Side-chain replacements in a minibinder against an AdoMet activation domain-containing protein

The target was an AdoMet activation domain-containing protein from unclassified Elusimicrobiota.

Target sequence: MKMIKNFKINLRQGYIFRDLKKKKTDISENELSERLKEIHSHLKPATIYETFNLAVFGKKIDFGKSVAVSLFAGTLGKEVETLCRNEILDAALKDGLDVCKNFVLKLIQIESEQEHCELVEPTEVEPSIIFENTKILSKMDFSKIGVKFESGILTPVNTKFFVIGWVLKKKK

Starting binder sequence: SEEEEEEEAKKAVEEVKKRVREAAEKLGVSPGRFELVRELLEQLGNVDEESLKFLEDILFKAVKRMAR

Predicted complex (target, then binder):
Amino acid sequence: MKMIKNFKINLRQGYIFRDLKKKKTDISENELSERLKEIHSHLKPATIYETFNLAVFGKKIDFGKSVAVSLFAGTLGKEVETLCRNEILDAALKDGLDVCKNFVLKLIQIESEQEHCELVEPTEVEPSIIFENTKILSKMDFSKIGVKFESGILTPVNTKFFVIGWVLKKKK
Amino acid sequence: SEEEEEEEAKKAVEEVKKRVREAAEKLGVSPGRFELVRELLEQLGNVDEESLKFLEDILFKAVKRMAR
Repeated sequence: MKMIKNFKINLRQGYIFRDLKKKKTDISENELSERLKEIHSHLKPATIYETFNLAVFGKKIDFGKSVAVSLFAGTLGKEVETLCRNEILDAALKDGLDVCKNFVLKLIQIESEQEHCELVEPTEVEPSIIFENTKILSKMDFSKIGVKFESGILTPVNTKFFVIGWVLKKKK
Repeated sequence: SEEEEEEEAKKAVEEVKKRVREAAEKLGVSPGRFELVRELLEQLGNVDEESLKFLEDILFKAVKRMAR
């Protein structure tokens, strides 16, 4: 398994602002900028990933023409949970998880290109698919990034899991 | 102190970035092929030591393969 902790996340104010305008939240760009500084200081991003053969997932997910599959998790950590929940925080956390996902995708993409593969679109998966699978848990220890799933409760709450298939590039 | 340890971690990250970029230059890796690595390097901040060793290994292997 491969893990990265304390990497840099740049929240994308433009995307967050547009999301808030769609929800008709009354906030200026300057106010959002100040709110995002506070939120950013509470982010503790971490990721873990590993690449498996397709058999690990059985029939639960159809990977099409893929020859391998990567499983990855991204978390924003627990500290941000101390902030008061509102529409602004929710929009920022949504963007932060997407930025975290894209960071992990870059890592996996670099590795897949070394094996002459390209990646398909990632698919979000429920924690139960992972934590009920002993083949996955024998290779990955999510507690190393502070993530656990106990009695149906995911900790930290700002955590997402994805799978992504590897497809061989056309050789000629 | 925590501040000294944090500064040493930042310095270690910047040294890895420098070595990866220098390797790409020495091996003649085109800017286009290096772009994904460049983007990832810009996101490295106060990455812990274990993570940094892992990233360095991946990135050097990638740079060497890009040069082929």

Every structure and every change in binding described here came from computation, not from measurement.

The first variant had histidine in place of the binder's Gln43 and leucine in place of Ile58. On the target, Gln43 had touched Phe103 and hydrogen-bonded to Lys106 and the Lys8 backbone, while Ile58 had made only glancing contact. The pair was predicted to be beneficial. His43 kept the Lys8 and Phe103 contacts, and Leu58 settled against the target's Leu107, Ile110 and Glu111, suggesting that leucine's shape fitted better there. This variant became the parent sequence, which changed only when a variant improved on it.

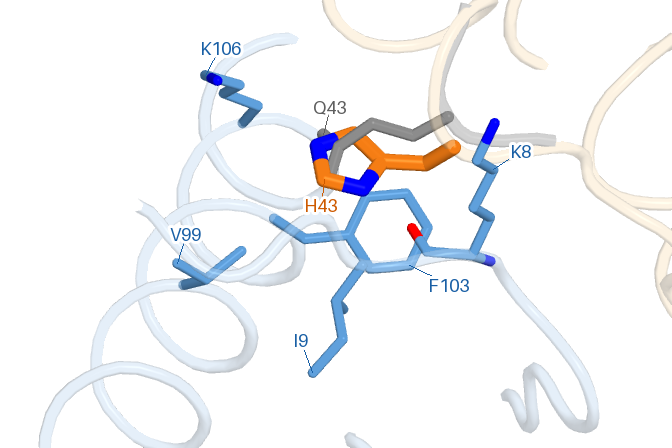
Histidine (orange) in place of Gln43 (gray), with target residues including Lys8, Phe103 and Lys106 in blue. Here and below, any dashes link polar atoms that lie close in one sampled model; the description keeps to bonds found in a majority of the models.

Next came tyrosine in place of Ser51 and phenylalanine in place of Ala62, both in the binder's third helix. Ser51 had touched the target's Ile4 and hydrogen-bonded to its Lys5 backbone, and Ala62 had rested on its Ile110. These replacements were predicted to be severely damaging. No reliable bound arrangement emerged, possibly because the rings needed more room than these sites offered.

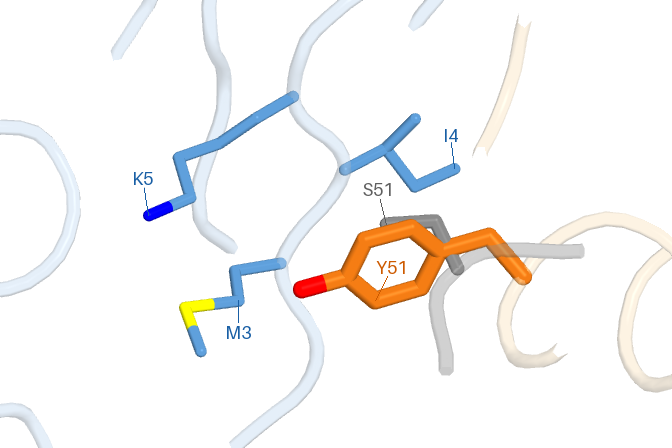
Tyrosine in place of Ser51, beside target Met3, Ile4 and Lys5.

In the binder's second helix, tyrosine was tried in place of Glu39 and methionine in place of Leu40. Glu39 had formed a salt bridge with the target's Lys106, and Leu40 had lain against that lysine, Phe103, Leu107 and Ile110. The variant was predicted to destabilize the complex. Tyr39 still touched Lys106 but could not pair with its charge, and Met40 did not reach Ile110. Either loss may have contributed.

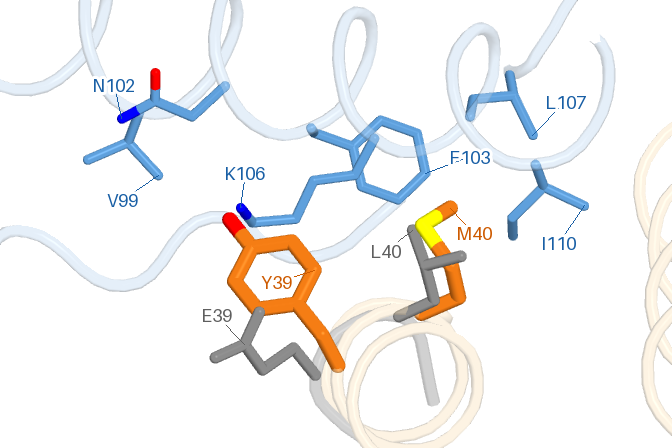
Tyrosine in place of Glu39 and methionine in place of Leu40, near target Phe103, Lys106 and Leu107.

Another variant carried threonine in place of Glu42, which had grazed the target's Lys8, and valine in place of Leu58, which had contacted its Leu107, Ile110 and Glu111. It was predicted to be deleterious. Thr42 remained peripheral, while Val58 reached only Ile110, so valine was probably too short to cover this patch.

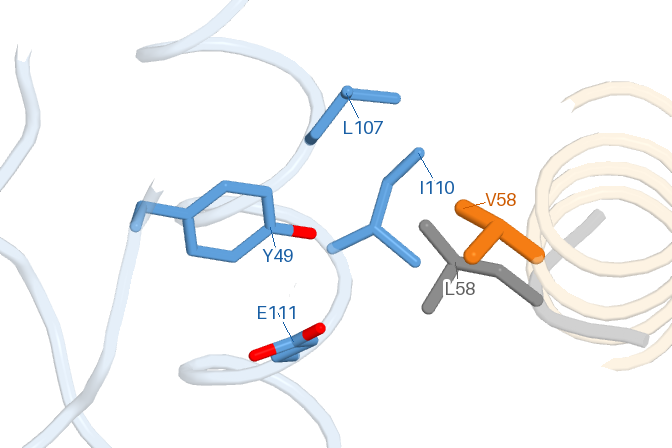
Valine in place of Leu58, with target Leu107, Ile110 and Glu111.

Asparagine in place of Ser51 was combined with threonine in place of Phe54. Ser51 had contacted Ile4 and Lys5 on a target strand, and Phe54 had covered the target's Lys2, Ile4 and Tyr49. The combination was predicted to be highly deleterious. The binder could not be placed with confidence, so no contacts explained the result, though removing a broad nonpolar ring was a plausible cost.

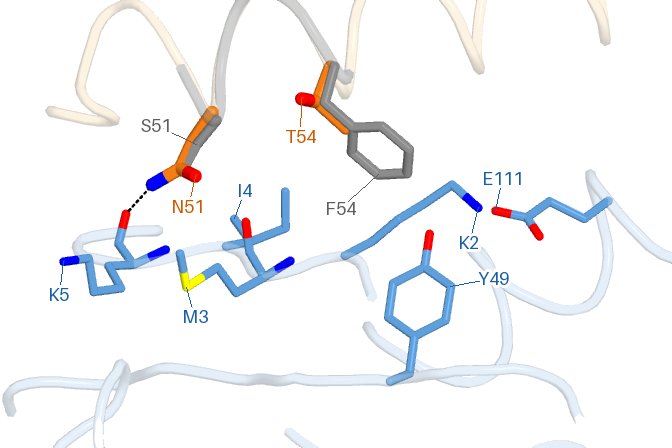
Asparagine in place of Ser51 and threonine in place of Phe54, near target Ile4, Lys5 and Tyr49.

The next variant had tyrosine in place of His43 and phenylalanine in place of Ser51. The old residues had hydrogen-bonded to the target backbone at Lys8 and Lys5, respectively. The complex was predicted to be greatly destabilized. Both rings found nonpolar contacts, including the target's Phe103, but those hydrogen bonds vanished, and the binder's Phe54 and Leu55 lost the target's Ile4. The added bulk seemed to push the binder off the strand.

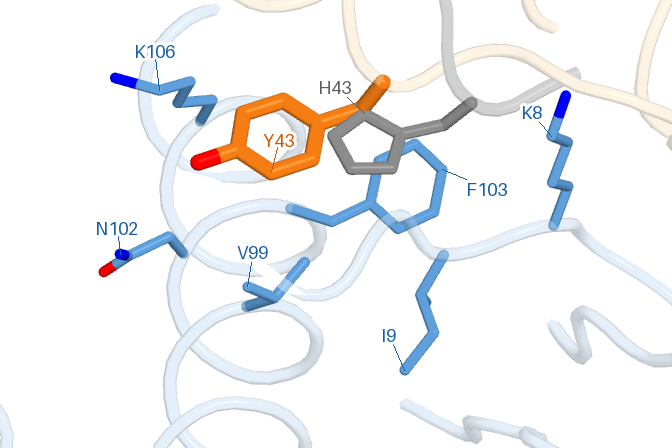
Tyrosine in place of His43, among target Lys8, Val99, Phe103 and Lys106.

Methionine in place of Leu40 was then paired with proline in place of Gly45. Leu40 had lain along the target helix from Phe103 to Ile110, while Gly45, in the binder's loop, had skimmed the target's Asn6 and Lys8. This was predicted to be very damaging. Met40 kept leucine's partners and Pro45 met the target's Phe7, Lys8 and Phe103, but the binder's His43 lost its hold on Lys8 and Phe103. Proline's rigid backbone may have reshaped the loop.

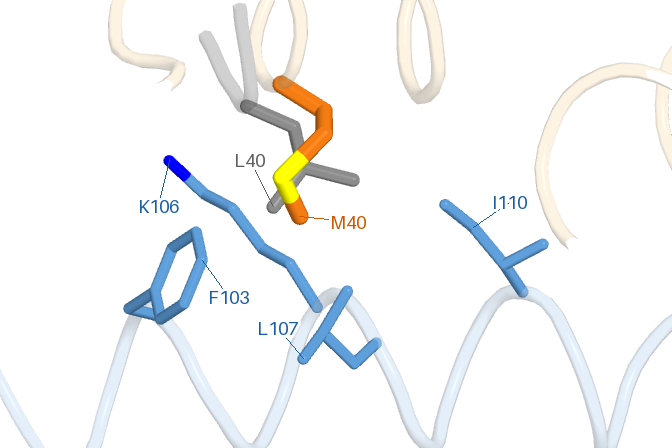
Methionine in place of Leu40, with target Phe103, Lys106, Leu107 and Ile110.

Tyrosine went in place of Val47, which had touched the target's Phe7, and isoleucine in place of Phe54, which had touched its Lys2, Ile4 and Tyr49. Together they were predicted to destabilize the complex severely. No dependable model of the complex resulted, leaving crowding in the loop and loss of the ring at position 54 as conjectures.

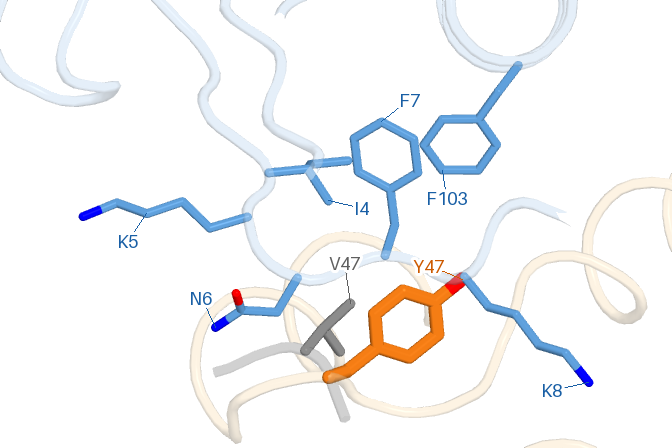
Tyrosine in place of Val47, beside target Asn6, Phe7 and Lys8.

A further variant had histidine in place of Asn46 and methionine in place of Ala62. Asn46 had scarcely reached the target's Asn6, and Ala62 had sat against its Ile110. The replacements were predicted to be strongly deleterious. His46 contacted Asn6 and Met62 kept Ile110, but the binder's Leu36 came away from the target's Lys106, Gln109 and Ile110. A long side chain at position 62 may have crowded it out.

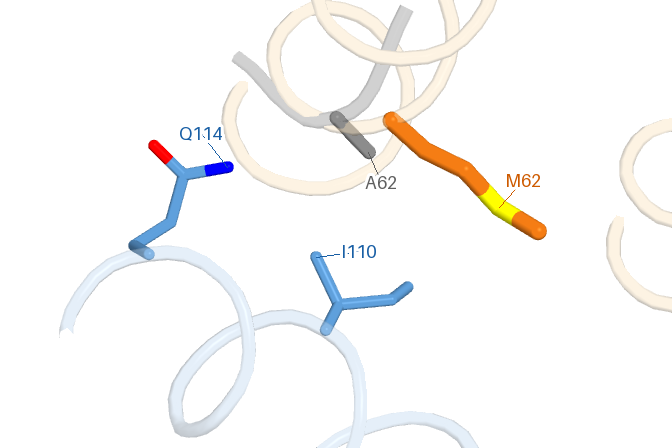
Methionine in place of Ala62, near target Ile110 and Gln114.

Valine in place of Gly45 was tried with phenylalanine in place of Arg65. Gly45 had hardly engaged the target, whereas Arg65 had touched its Glu113 and Gln114 and hydrogen-bonded to His116 and the Glu113 backbone. The variant was predicted to be advantageous. Val45 leaned on the target's Lys8, and Phe65 lay across Glu113, Gln114 and His116. Nonpolar packing at either site may have outweighed the lost hydrogen bonds. Both replacements entered the parent sequence.

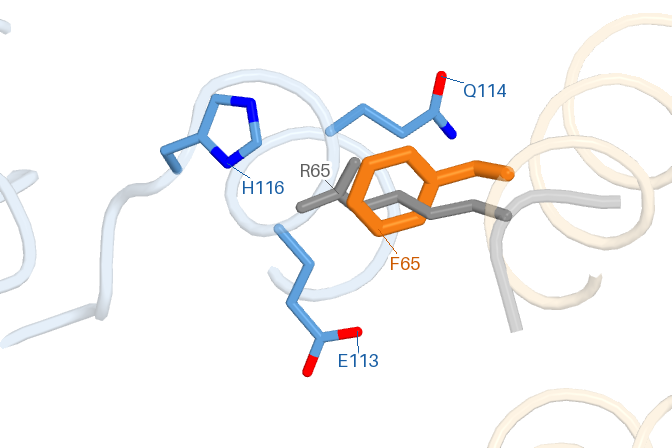
Phenylalanine in place of Arg65, with target Glu113, Gln114 and His116.

That parent sequence received glutamate in place of Leu36 and arginine in place of His43. On the target, Leu36 had contacted Lys106, Gln109 and Ile110, and His43 had engaged Lys8, Phe103 and Lys106. The result was predicted to be highly damaging. Glu36 made no lasting contact, and Arg43 kept Phe103 and the main-chain pairing with Lys8 but not histidine's side-chain hydrogen bonds. A charge at position 36 probably suited this partly nonpolar surface poorly.

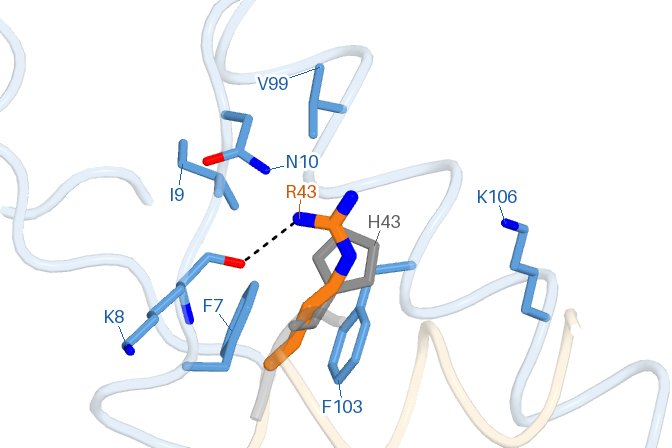
Arginine in place of His43, near target Lys8, Phe103 and Lys106.

Glycine in place of Leu44 came with tryptophan in place of Phe65. Leu44 had only brushed the target's Phe103, while Phe65 had covered its Glu113, Gln114 and His116. A large destabilization of the complex was predicted. The binder's position was too uncertain to interpret, although glycine could have loosened the loop, or tryptophan could have been too large.

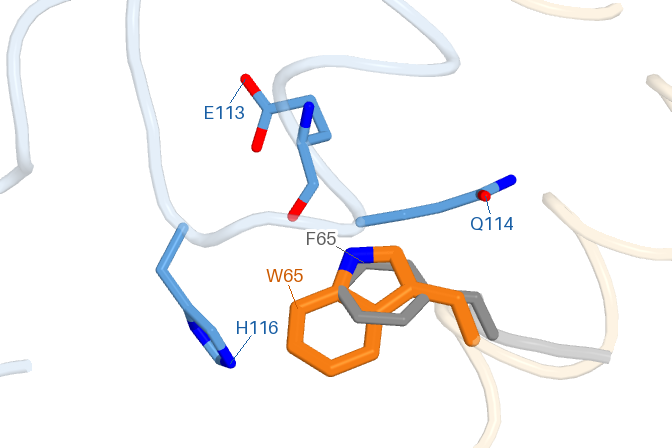
Tryptophan in place of Phe65, beside target Glu113, Gln114 and His116.

The following variant put histidine in place of Phe54 and arginine in place of Leu58. Phe54 had rested on the target's Lys2, Ile4 and Tyr49, and Leu58 on its Ile110 and Glu111. It was predicted to be severely deleterious. Arg58 formed a salt bridge with Glu111 but left Ile110, and His54 found no stable partner. The new charge pair apparently could not repay the lost hydrophobic contact.

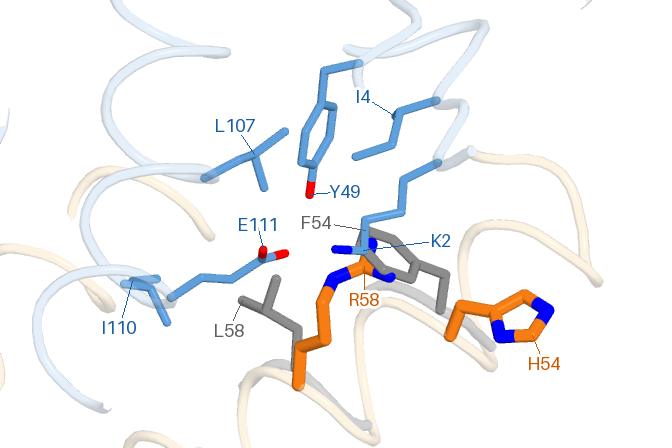
Histidine in place of Phe54 and arginine in place of Leu58, near target Lys2, Ile4 and Glu111.

Histidine was next put in place of Val47, a neighbor of the target's Phe7, and glutamate in place of Lys61, which had just grazed its Gln114. This pair was predicted to be strongly damaging. His47 still touched Phe7 and Glu61 stayed marginal. Elsewhere, the binder's His43 lost its hydrogen bond to the target's Lys106, but other interactions were gained, so the contacts did not explain so large an effect.

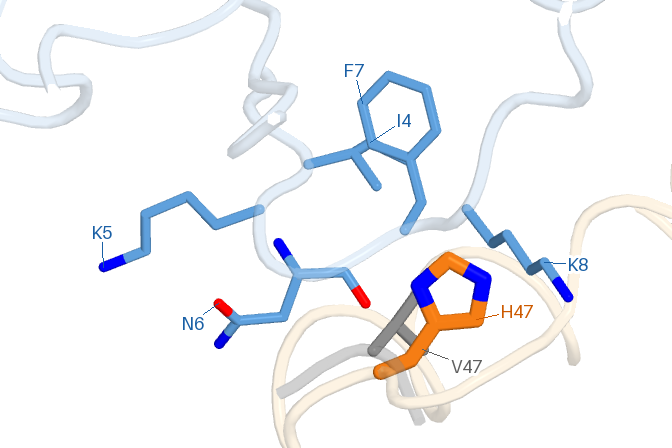
Histidine in place of Val47, with target Asn6, Phe7 and Lys8.

Phenylalanine in place of Leu36 was combined with tryptophan in place of Phe54. Leu36 had touched the target's Lys106, Gln109 and Ile110, and Phe54 its Lys2, Ile4 and Tyr49. The variant was predicted to be neutral. Each new ring kept its predecessor's partners, suggesting that both sites could accommodate a larger hydrophobic group. The parent sequence stayed unchanged.

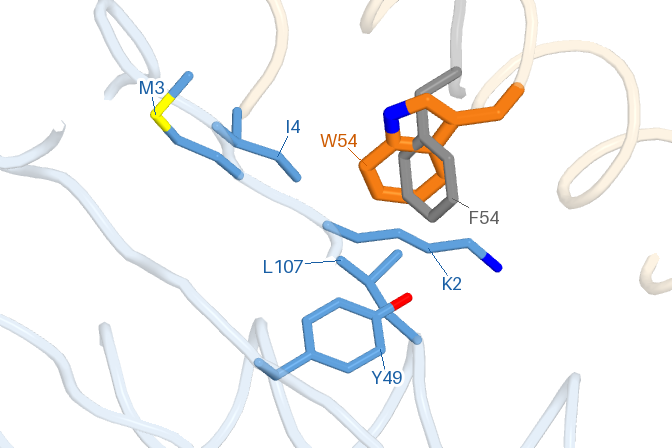
Tryptophan in place of Phe54, beside target Lys2, Ile4 and Tyr49.

Then came isoleucine in place of Leu36 and valine in place of Leu40. Between them, the leucines had covered Phe103, Lys106, Leu107, Gln109 and Ile110 on the target helix. The replacements were predicted to stabilize the complex. Ile36 kept the same partners and Val40 touched only Lys106 and Leu107, while the binder's Leu55 and Leu58 gained contact with Leu107. A smaller residue at position 40 may have let the third helix settle closer, though neither replacement was tested alone. Both joined the parent sequence.

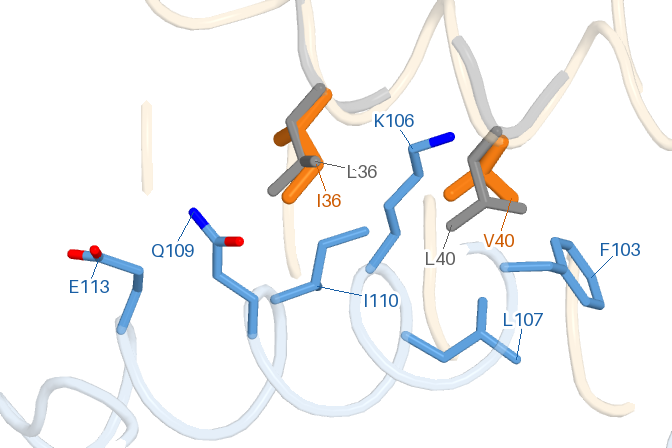
Isoleucine in place of Leu36 and valine in place of Leu40, near target Lys106, Leu107 and Ile110.

Aspartate in place of Leu58 was paired with lysine in place of Phe65. Leu58 had contacted the target's Leu107, Ile110 and Glu111, and Phe65 its Glu113, Gln114 and His116. The variant was predicted to be very deleterious. Asp58 formed a salt bridge with the target's Lys2 but sat near the negative Glu111, and Lys65 held only Gln114. Repulsion and lost nonpolar packing were the likely costs.

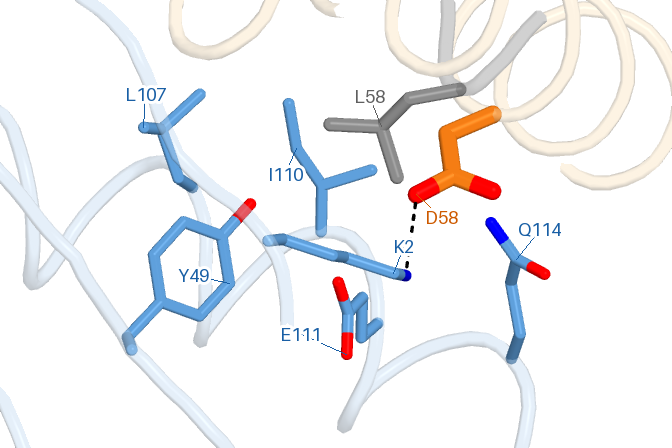
Aspartate in place of Leu58, with target Lys2, Leu107 and Glu111.

Another variant had glutamate in place of His43, which had engaged the target's Lys8 and Phe103, and tyrosine in place of Leu58, which had met its Leu107, Ile110 and Glu111. It was predicted to destabilize the complex greatly. Glu43 gained a salt bridge with the target's Lys106 but lacked histidine's side-chain bond to the Lys8 backbone. Tyr58 kept leucine's partners and hydrogen-bonded to the target helix, while the binder's Phe54 lost the target's Tyr49. The added polar contacts perhaps mattered less than those displaced.

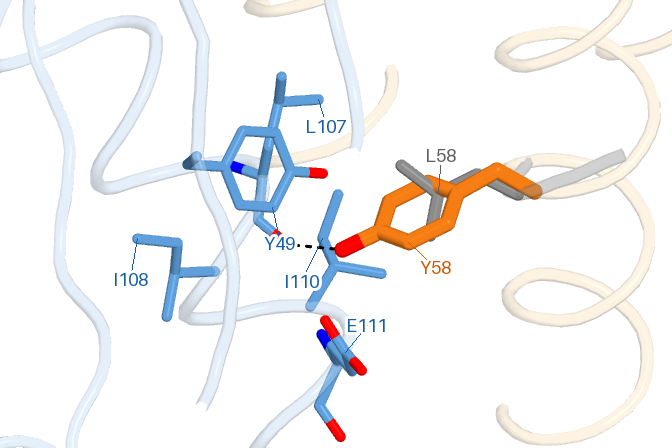
Tyrosine in place of Leu58, among target Tyr49, Leu107, Ile110 and Glu111.

Proline in place of Val47 was tried with leucine in place of Phe54. Val47 had rested on the target's Phe7, and Phe54 on its Lys2, Ile4 and Tyr49. The pair was predicted to be severely damaging. Pro47 lost Phe7 and Leu54 retained only Lys2, probably leaving hydrophobic target surface uncovered. A new salt bridge from the binder's Asp48 to the target's Lys5 did not appear to compensate.

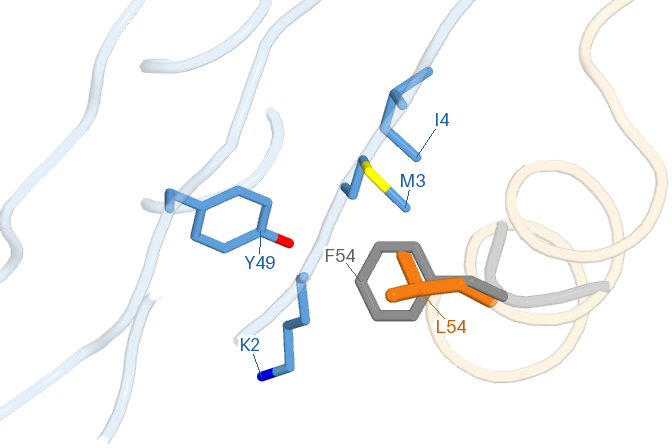
Leucine in place of Phe54, near target Lys2, Ile4 and Tyr49.

The best design overall carried the replacements Ile36, Val40, His43, Val45, Leu58 and Phe65. It was predicted to form a far more stable complex than the starting binder, and its interface was modelled with confidence.

Final binder sequence: SEEEEEEEAKKAVEEVKKRVREAAEKLGVSPGRFEIVREVLEHLVNVDEESLKFLEDLLFKAVKFMAR

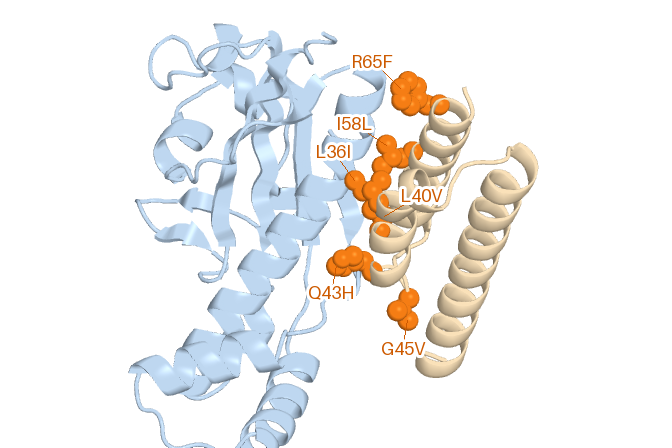
The whole final complex, with the target pale blue, the binder pale orange and the side chains that differ from the start as orange spheres.

Along the target helix, the predictions favored well-fitted hydrophobic side chains on the binder: isoleucine at position 36 and a compact valine at 40 around the target's Lys106, leucine at 58 against Leu107, Ile110 and Glu111, and phenylalanine at 65 over Glu113, Gln114 and His116. Along the target's first strand and adjoining loop, they favored histidine at binder position 43 and a small serine at 51, hydrogen-bonded to the backbone of Lys8 and Lys5. Valines at 45 and 47 covered the target's Lys8 and Phe7, and a large aromatic ring at 54, phenylalanine or tryptophan, spanned its Lys2, Ile4 and Tyr49.

Because replacements came in pairs, each preference remained an inference. The predictions disfavored variants with larger residues at binder positions 51 or 62, charges at 36, 43 or 58, methionine at 40, smaller side chains at 54, aromatic rings at 47, or a new proline or glycine in the loop. They generally favored preserving nonpolar packing and hydrogen bonds to the target backbone over trading either for a new salt bridge.